The starting design is a 120-residue nanobody that rests all three of its CDR loops against a bacterial DNA breaking-rejoining protein. Every structure and outcome here is a model's prediction, not an experimental result.

Target: MTRLFLSLVAALLAANTVLADDIRTERVRFHKGASSATVEGRIRGYESVDYLLGAREGQLMNVSMATDNRSNYFNVIAPGKTNEAMFIGSISGNQFEGTLPASGDYKIRVYLMRNAARRDEAAKYRLEMIVN

Starting binder: QVQLQESGGGSVQAGGSLRLSCVASGSFIALLDVDWYRQAPGKQRELVAGIDNFGDIDYGDFVKGRFTISRDNAKNTVYLQMDSLKPEDTAVYYCAAEILTRSGILKDYWGHGTQVTVSS

Modelled complex:
């Protein structure tokens, strides 16, 4: 069946398809006068969420995530980038600190690693974001 | 550049064993998720096994405990131990990996495949 063949290709394309087709996008809003925000969320399988966080070049960003699934991570994608992440949680863990290279909307992309996504696992997480 | 190379294929009688290797070479930062796929003539490509950089493992349903995936990060190598081979396991076996390049880009790479032939 075309779906089974596309399922193997879609496992490879699902990393791309999740980025293109099944990505929810949520704008992060700081409370007036605040430099941080916390969000709680849930994902399952190949779902991912892009948290859009406006920031300026030279600011220091901190992002951390607590999660109930050991395969749940986030990446940080700078404005104007599609295939290049400046931070990859599945390599470096669930805590990022970095000086920002550009002004604009940063994408904090929350996802499950491929094997967990393929098993249709779920994750509940708490994401804390700080920009100074 | 970055390359994946499979080895260890060949011909074996039913019930026999083979060990496949997938070696990543070239200039890169990290080898992340590595999967083995297989494709027989006239059939769709299917997952055999996957292993991530933390050691989480997934197997295709047909494996039923006969195959074992493992990795040696010091050698940038992933292995597929195939035991109790059946004629139905005859296929070209491909290694595929997600690799972080030195330019900071995550890319999928595929090997050229290695033939496994199991005769009854």
């Amino acid at each position: 069946m075309t779906r089974l063949f596309l399922s193997l290709v879609a496992a490879l394309l699902a990393a791309n398809t999740v980025l293109a087709d099944d990505i929810r996008t949520e704008r992060v809003r700081f409370h007036k006068g605040a430099s941080s925000a916390t969000v709680e969320g849930r994902i399952r399988g190949y779902e991912s969420v892009d948290y859009l966080l406006g920031a300026r070049e030279g600011q220091l960003m901190n992002v951390s995530m607590a999660t109930d699934n050991r395969s749940n991570y986030f990446n940080v994608i700078a404005p104007g980038k599609t295939n290049e992440a400046m931070f990859i949680g599945s390599i470096s863990g669930n805590q990022f600190e970095g000086t920002l290279p550009a002004s604009g909307d940063y994408k904090i992309r929350v996802y499950l690693m491929r094997n967990a996504a393929r098993r249709d696992e779920a994750a509940k997480y708490r994401l804390e974001m700080i920009v100074n | 550049q970055v390359q994946l190379q499979e080895s260890g294929g060949g011909s074996v009688q039913a019930g026999g064993s083979l060990r496949l290797s997938c070696v990543a070479s070239g200039s890169f930062i990290a080898l992340l998720d590595v999967d083995w796929y297989r494709q027989a003539p006239g059939k769709q490509r299917e997952l055999v096994a996957g292993i991530d950089n933390f050691g989480d493992i997934d197997y295709g349903d047909f494996v039923k405990g006969r195959f074992t995936i493992s990795r040696d990060n010091a050698k940038n190598t992933v292995y597929l131990q195939m035991d109790s081979l059946k004629p139905e396991d005859t296929a070209v076996y491909y290694c595929a990996a997600e690799i972080l390049t030195r330019s900071g880009i995550l890319k999928d790479y595929w090997g050229h495949g290695t033939q496994v032939t199991v005769s009854s």

Numbering runs sequentially along each chain, without an antibody scheme. The binder's D35, D56, D58 and D108 form salt bridges with a cluster of target arginines: R114, R118 and R119. Its L32, L100 and L106 cover a hydrophobic patch at target I88 and I91, while its F54 lies against target Y73, S90 and M113. Each round makes one replacement in the parent sequence, the best binder so far, and is judged against it.

## Round 1: D35->I

What is the expected binding outcome of D35->I?

Prediction: Probably diminished binding. In CDR1, D35 forms salt bridges with target R114 and R118. Isoleucine has no charge to offer them, which likely explains the loss, though the variant cannot be placed on the target reliably.

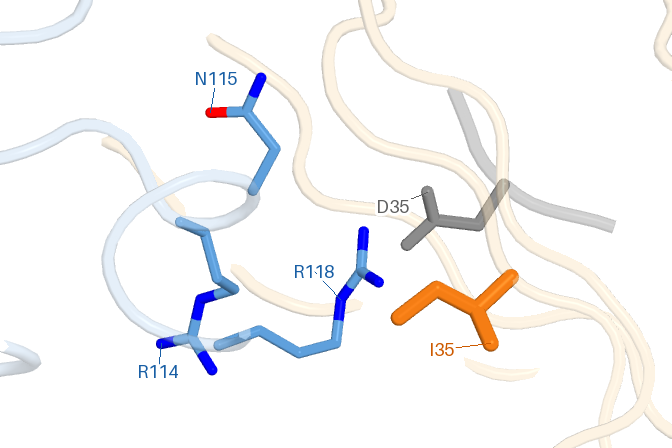
D35->I near target R114, N115 and R118, with the old side chain gray, the new one orange and target residues blue. Only one of the repeated predictions is pictured each time, with dashes for its possible hydrogen bonds; the text counts only contacts that most of the models share.

## Round 2: E98->D

Does E98->D make this a better or a worse binder?

Prediction: A worse binder. E98 in CDR3 only grazes target R114. Aspartate keeps the charge on a shorter side chain, so reach may matter, but the variant's pose is too uncertain to tell.

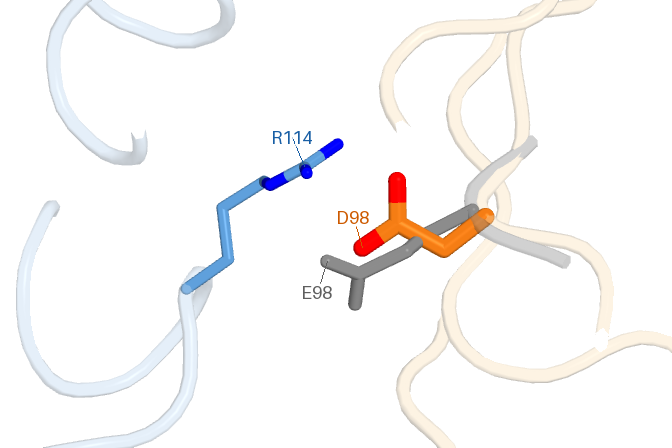
E98->D near target R114, with the variant laid onto the earlier design's pose.

## Round 3: I105->E

Would I105->E hurt the binder's grip on the target?

Prediction: No, it would improve it. I105 in CDR3 rests against target E84. Glutamate keeps that contact and reaches target N83, while binder G104 gains a backbone-to-backbone hydrogen bond with target A85. An acid beside an acid looks unpromising, but glutamate may be long enough to pack while pointing its charge away. E105 joins the parent sequence.

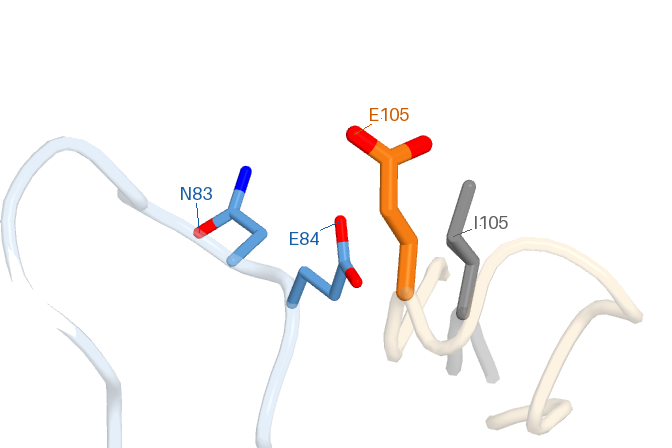
I105->E beside target N83 and E84.

## Round 4: L100->V

Does the L100->V variant hold onto the target as well as before?

Prediction: Yes, and far better. Either residue at this CDR3 position touches target I88, so the contact changes lie elsewhere. Binder A30 meets target I91, and the binder's L106 backbone gains a hydrogen bond to target N83, which binder E105 stops touching. The smaller valine may let the loops settle more comfortably. V100 is carried forward.

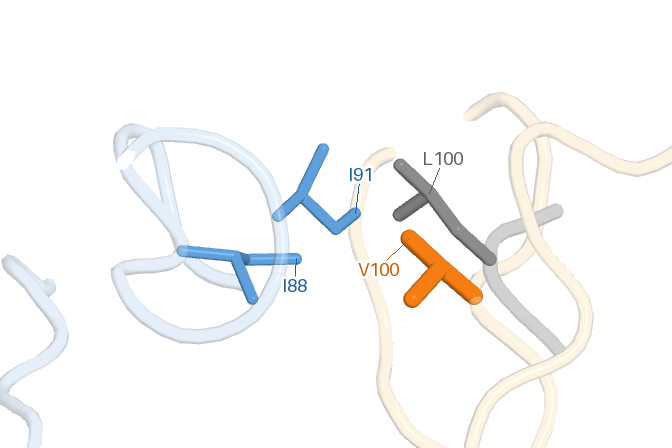
L100->V with target I88 and I91.

## Round 5: E105->H

What should E105->H do to binding?

Prediction: Probably diminish it. Histidine lies against target E84 just as glutamate does, so the contacts do not explain the difference.

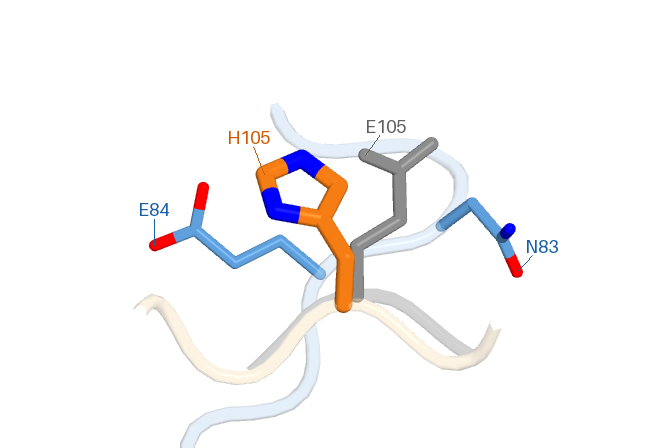
E105->H beside target N83 and E84.

## Round 6: L32->F

Is the binder better or worse with L32->F?

Prediction: Far worse. L32 in CDR1 sits against target I91, whereas phenylalanine finds no stable contact and the pose shifts. Binder A30 leaves target I91, and binder G50 loses its hydrogen bond to target N115, although binder D33 makes new contacts along target M113 to N115. The ring is probably too bulky for this spot.

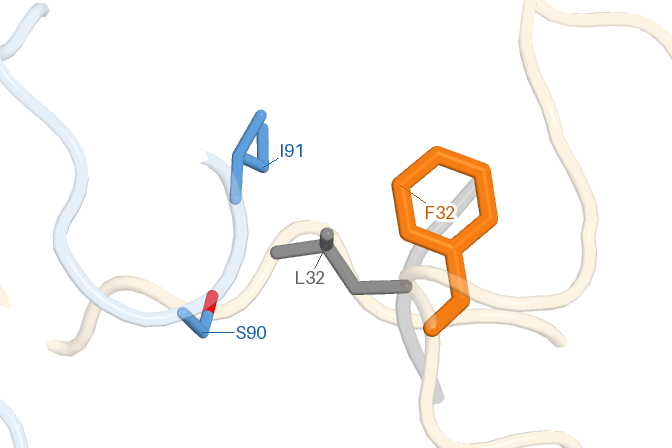
L32->F with target S90 and I91.

## Round 7: D33->P

Would D33->P loosen the binder's grip?

Prediction: Yes, it would weaken binding. D33 in CDR1 leans on target R114, and proline adds target M113 and N115. But the binder moves: despite gains elsewhere, its L32, G50 and F54 lose contacts with target I91, N115 and S90, respectively. Proline's rigid backbone may buy local packing at the expense of the wider fit.

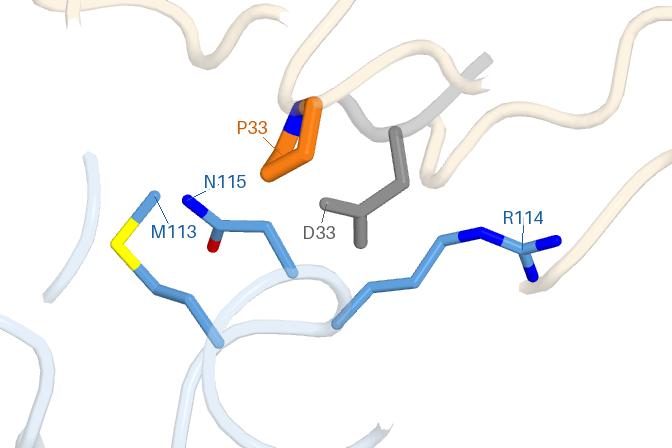
D33->P with target M113, R114 and N115.

## Round 8: I51->P

Does the I51->P variant hold on as well as the parent sequence?

Prediction: No, far less well. I51 in CDR2 hardly reaches target N115. With proline, the backbone hydrogen-bonds to target R118 and the pose changes. New contacts form, but binder L32, D33 and G50 lose their holds on target I91, R114 and N115, respectively. Proline probably distorts the backbone that positions its neighbors.

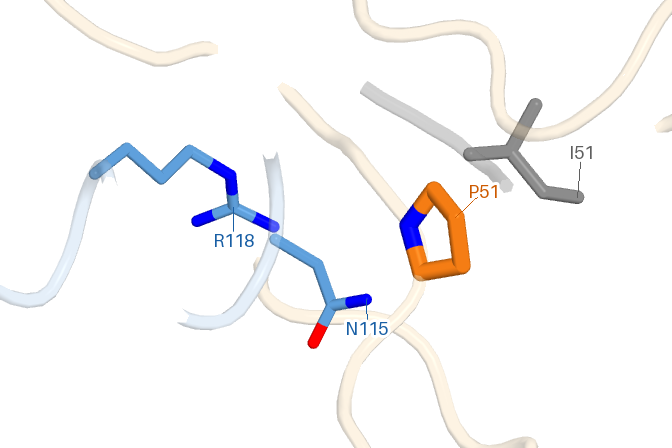
I51->P near target N115 and R118.

## Round 9: L106->F

What binding outcome is expected from L106->F?

Prediction: Probably diminished binding. L106 in CDR3 touches target I88, and its backbone hydrogen-bonds to target N83. Phenylalanine keeps the packing without those bonds, while binder D35 picks up target R114 and binder E105 picks up target N83. The contact changes are mixed, and the larger ring may simply fit poorly.

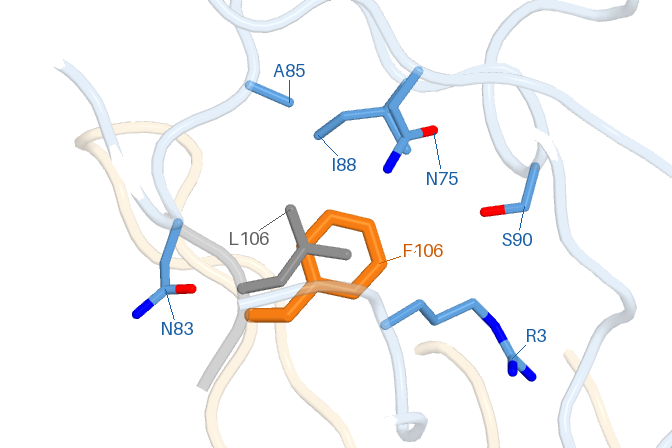
L106->F among target R3, N75, N83, A85, I88 and S90.

## Round 10: E105->D

Does E105->D give a better or a worse binder?

Prediction: A far worse binder. Aspartate still touches target E84 and adds a hydrogen bond to its backbone, but the negative charges now sit close together. Binder L106 also loses a hydrogen bond to target N83. The shorter side chain likely suffers a repulsion that glutamate can avoid.

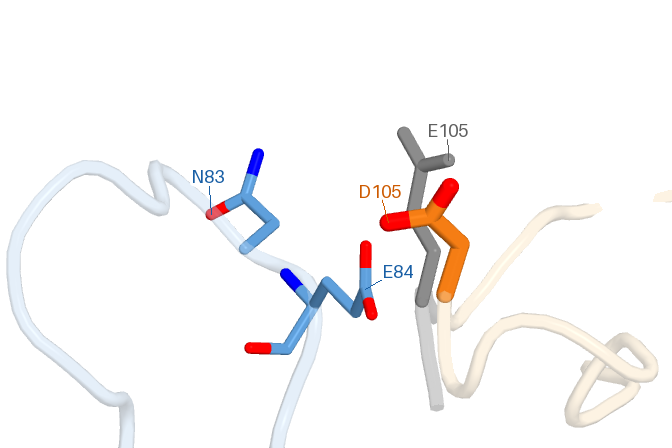
E105->D beside target N83 and E84.

## Round 11: D52->L

Would D52->L hurt the binder's hold?

Prediction: Yes, it would weaken it. D52 in CDR2 rests on target M113, and leucine keeps that contact while adding target N115. Nothing in these contacts accounts for the decline.

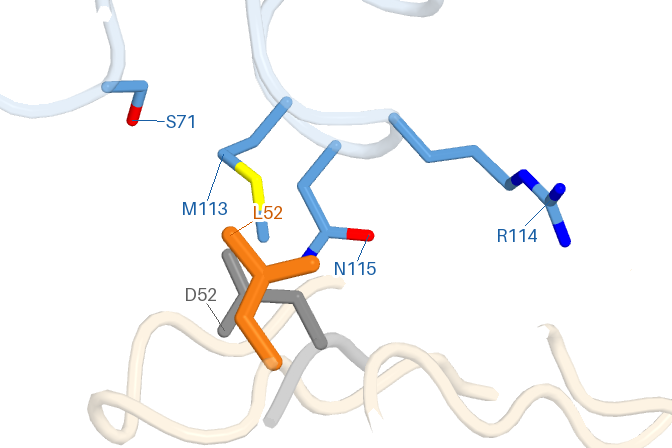
D52->L with target S71, M113, R114 and N115.

## Round 12: F54->H

Does the F54->H variant grip the target as well as before?

Prediction: Yes, and even better. F54 in CDR2 lies against target Y73, S90 and M113. Histidine keeps a ring against Y73 and M113 and adds hydrogen bonds to Y73 and the S90 backbone. A polar ring seems to suit this partly polar surface, even though binder A30 loses touch with target I91. H54 enters the parent sequence.

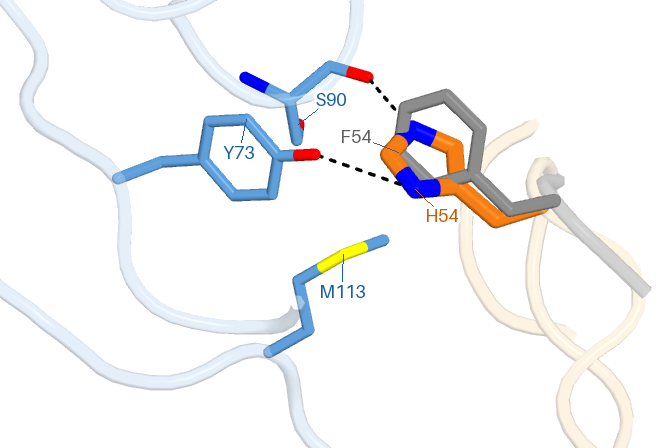
F54->H with target Y73, S90 and M113.

## Round 13: L106->T

How is L106->T expected to affect binding?

Prediction: Probably little change. Threonine gives up leucine's contacts with target N83 and I88 and finds no lasting partner. Other binder residues may compensate: A30 meets target I91, D35 pairs with target R114, and S103 hydrogen-bonds to target E84. The parent sequence keeps L106.

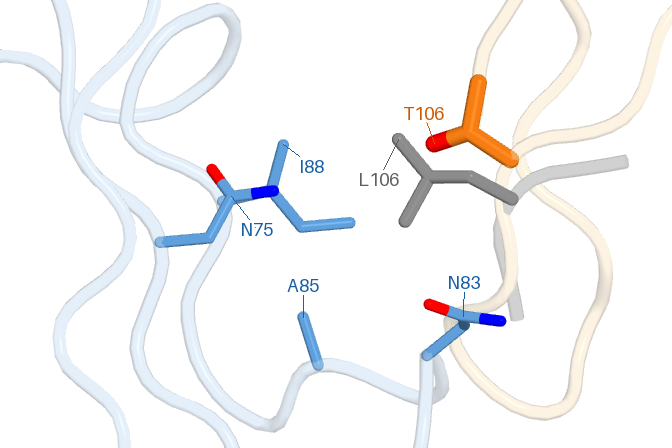
L106->T with target N75, N83, A85 and I88.

## Round 14: S103->N

Does S103->N make the binder better or worse?

Prediction: Neither; it stays comparable. S103 in CDR3 rests against target E84, while asparagine only brushes it, suggesting that this contact contributes little. S103 stays.

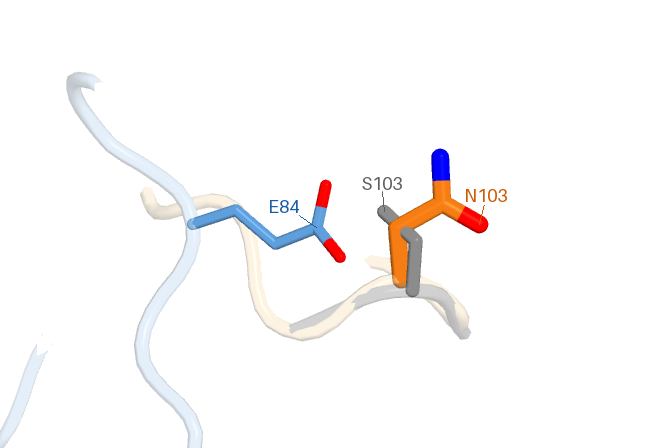
S103->N beside target E84.

## Round 15: G50->E

Would G50->E weaken the binder's grip?

Prediction: Yes, it would. The G50 backbone in CDR2 hydrogen-bonds to target N115. Glutamate trades that bond for packing against N115 and a salt bridge with target R118, while binder D58 loses contact with N115. A side chain here may crowd the site, even with a complementary charge.

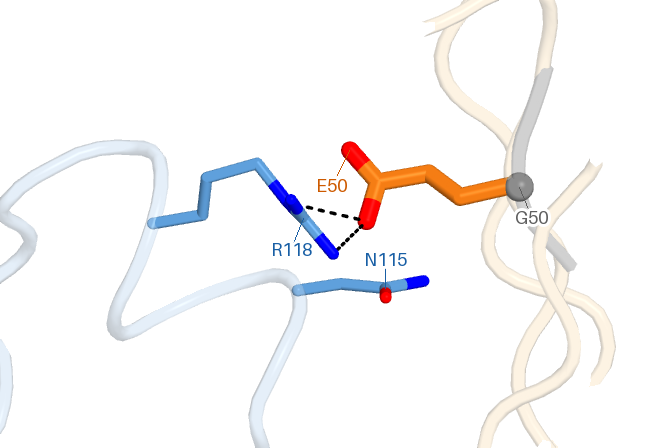
G50->E near target N115 and R118, with the old binder laid onto the new pose.

## What this target wants

The best design carries F54->H + L100->V + I105->E. It is predicted to bind far better than the start, with a confidently modelled interface.

Final binder: QVQLQESGGGSVQAGGSLRLSCVASGSFIALLDVDWYRQAPGKQRELVAGIDNHGDIDYGDFVKGRFTISRDNAKNTVYLQMDSLKPEDTAVYYCAAEIVTRSGELKDYWGHGTQVTVSS

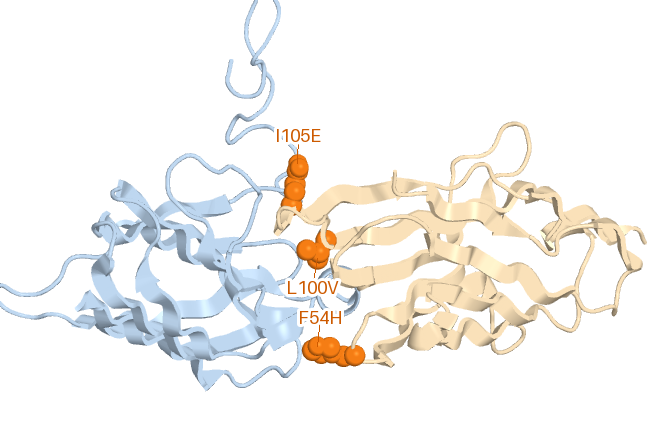
The final complex, with the target pale blue, the binder pale orange and side chains that differ from the start as orange spheres.

The predictions favor acidic side chains facing the target's arginines. In the final model, binder D35 and D58 pair with target R118, D56 with target R119, and E98 and D108 with target R114. Over the target's I88 and I91, they favor modest aliphatic side chains at binder L32, V100 and L106, though threonine is tolerated at 106. Binder position 54 does better with a ring that can hydrogen-bond to target Y73 and S90. At binder position 105, beside target E84, glutamate fares best of the residues tried.

The predictions argue against phenylalanine at binder positions 32 and 106, proline at 33 and 51, hydrophobic replacements for D35 and D52, and shortening E98 or especially E105. They also favor keeping binder G50, with its backbone bond to target N115. Several variants gain local contacts yet are predicted to bind worse, so judge each replacement by its effect on the whole interface.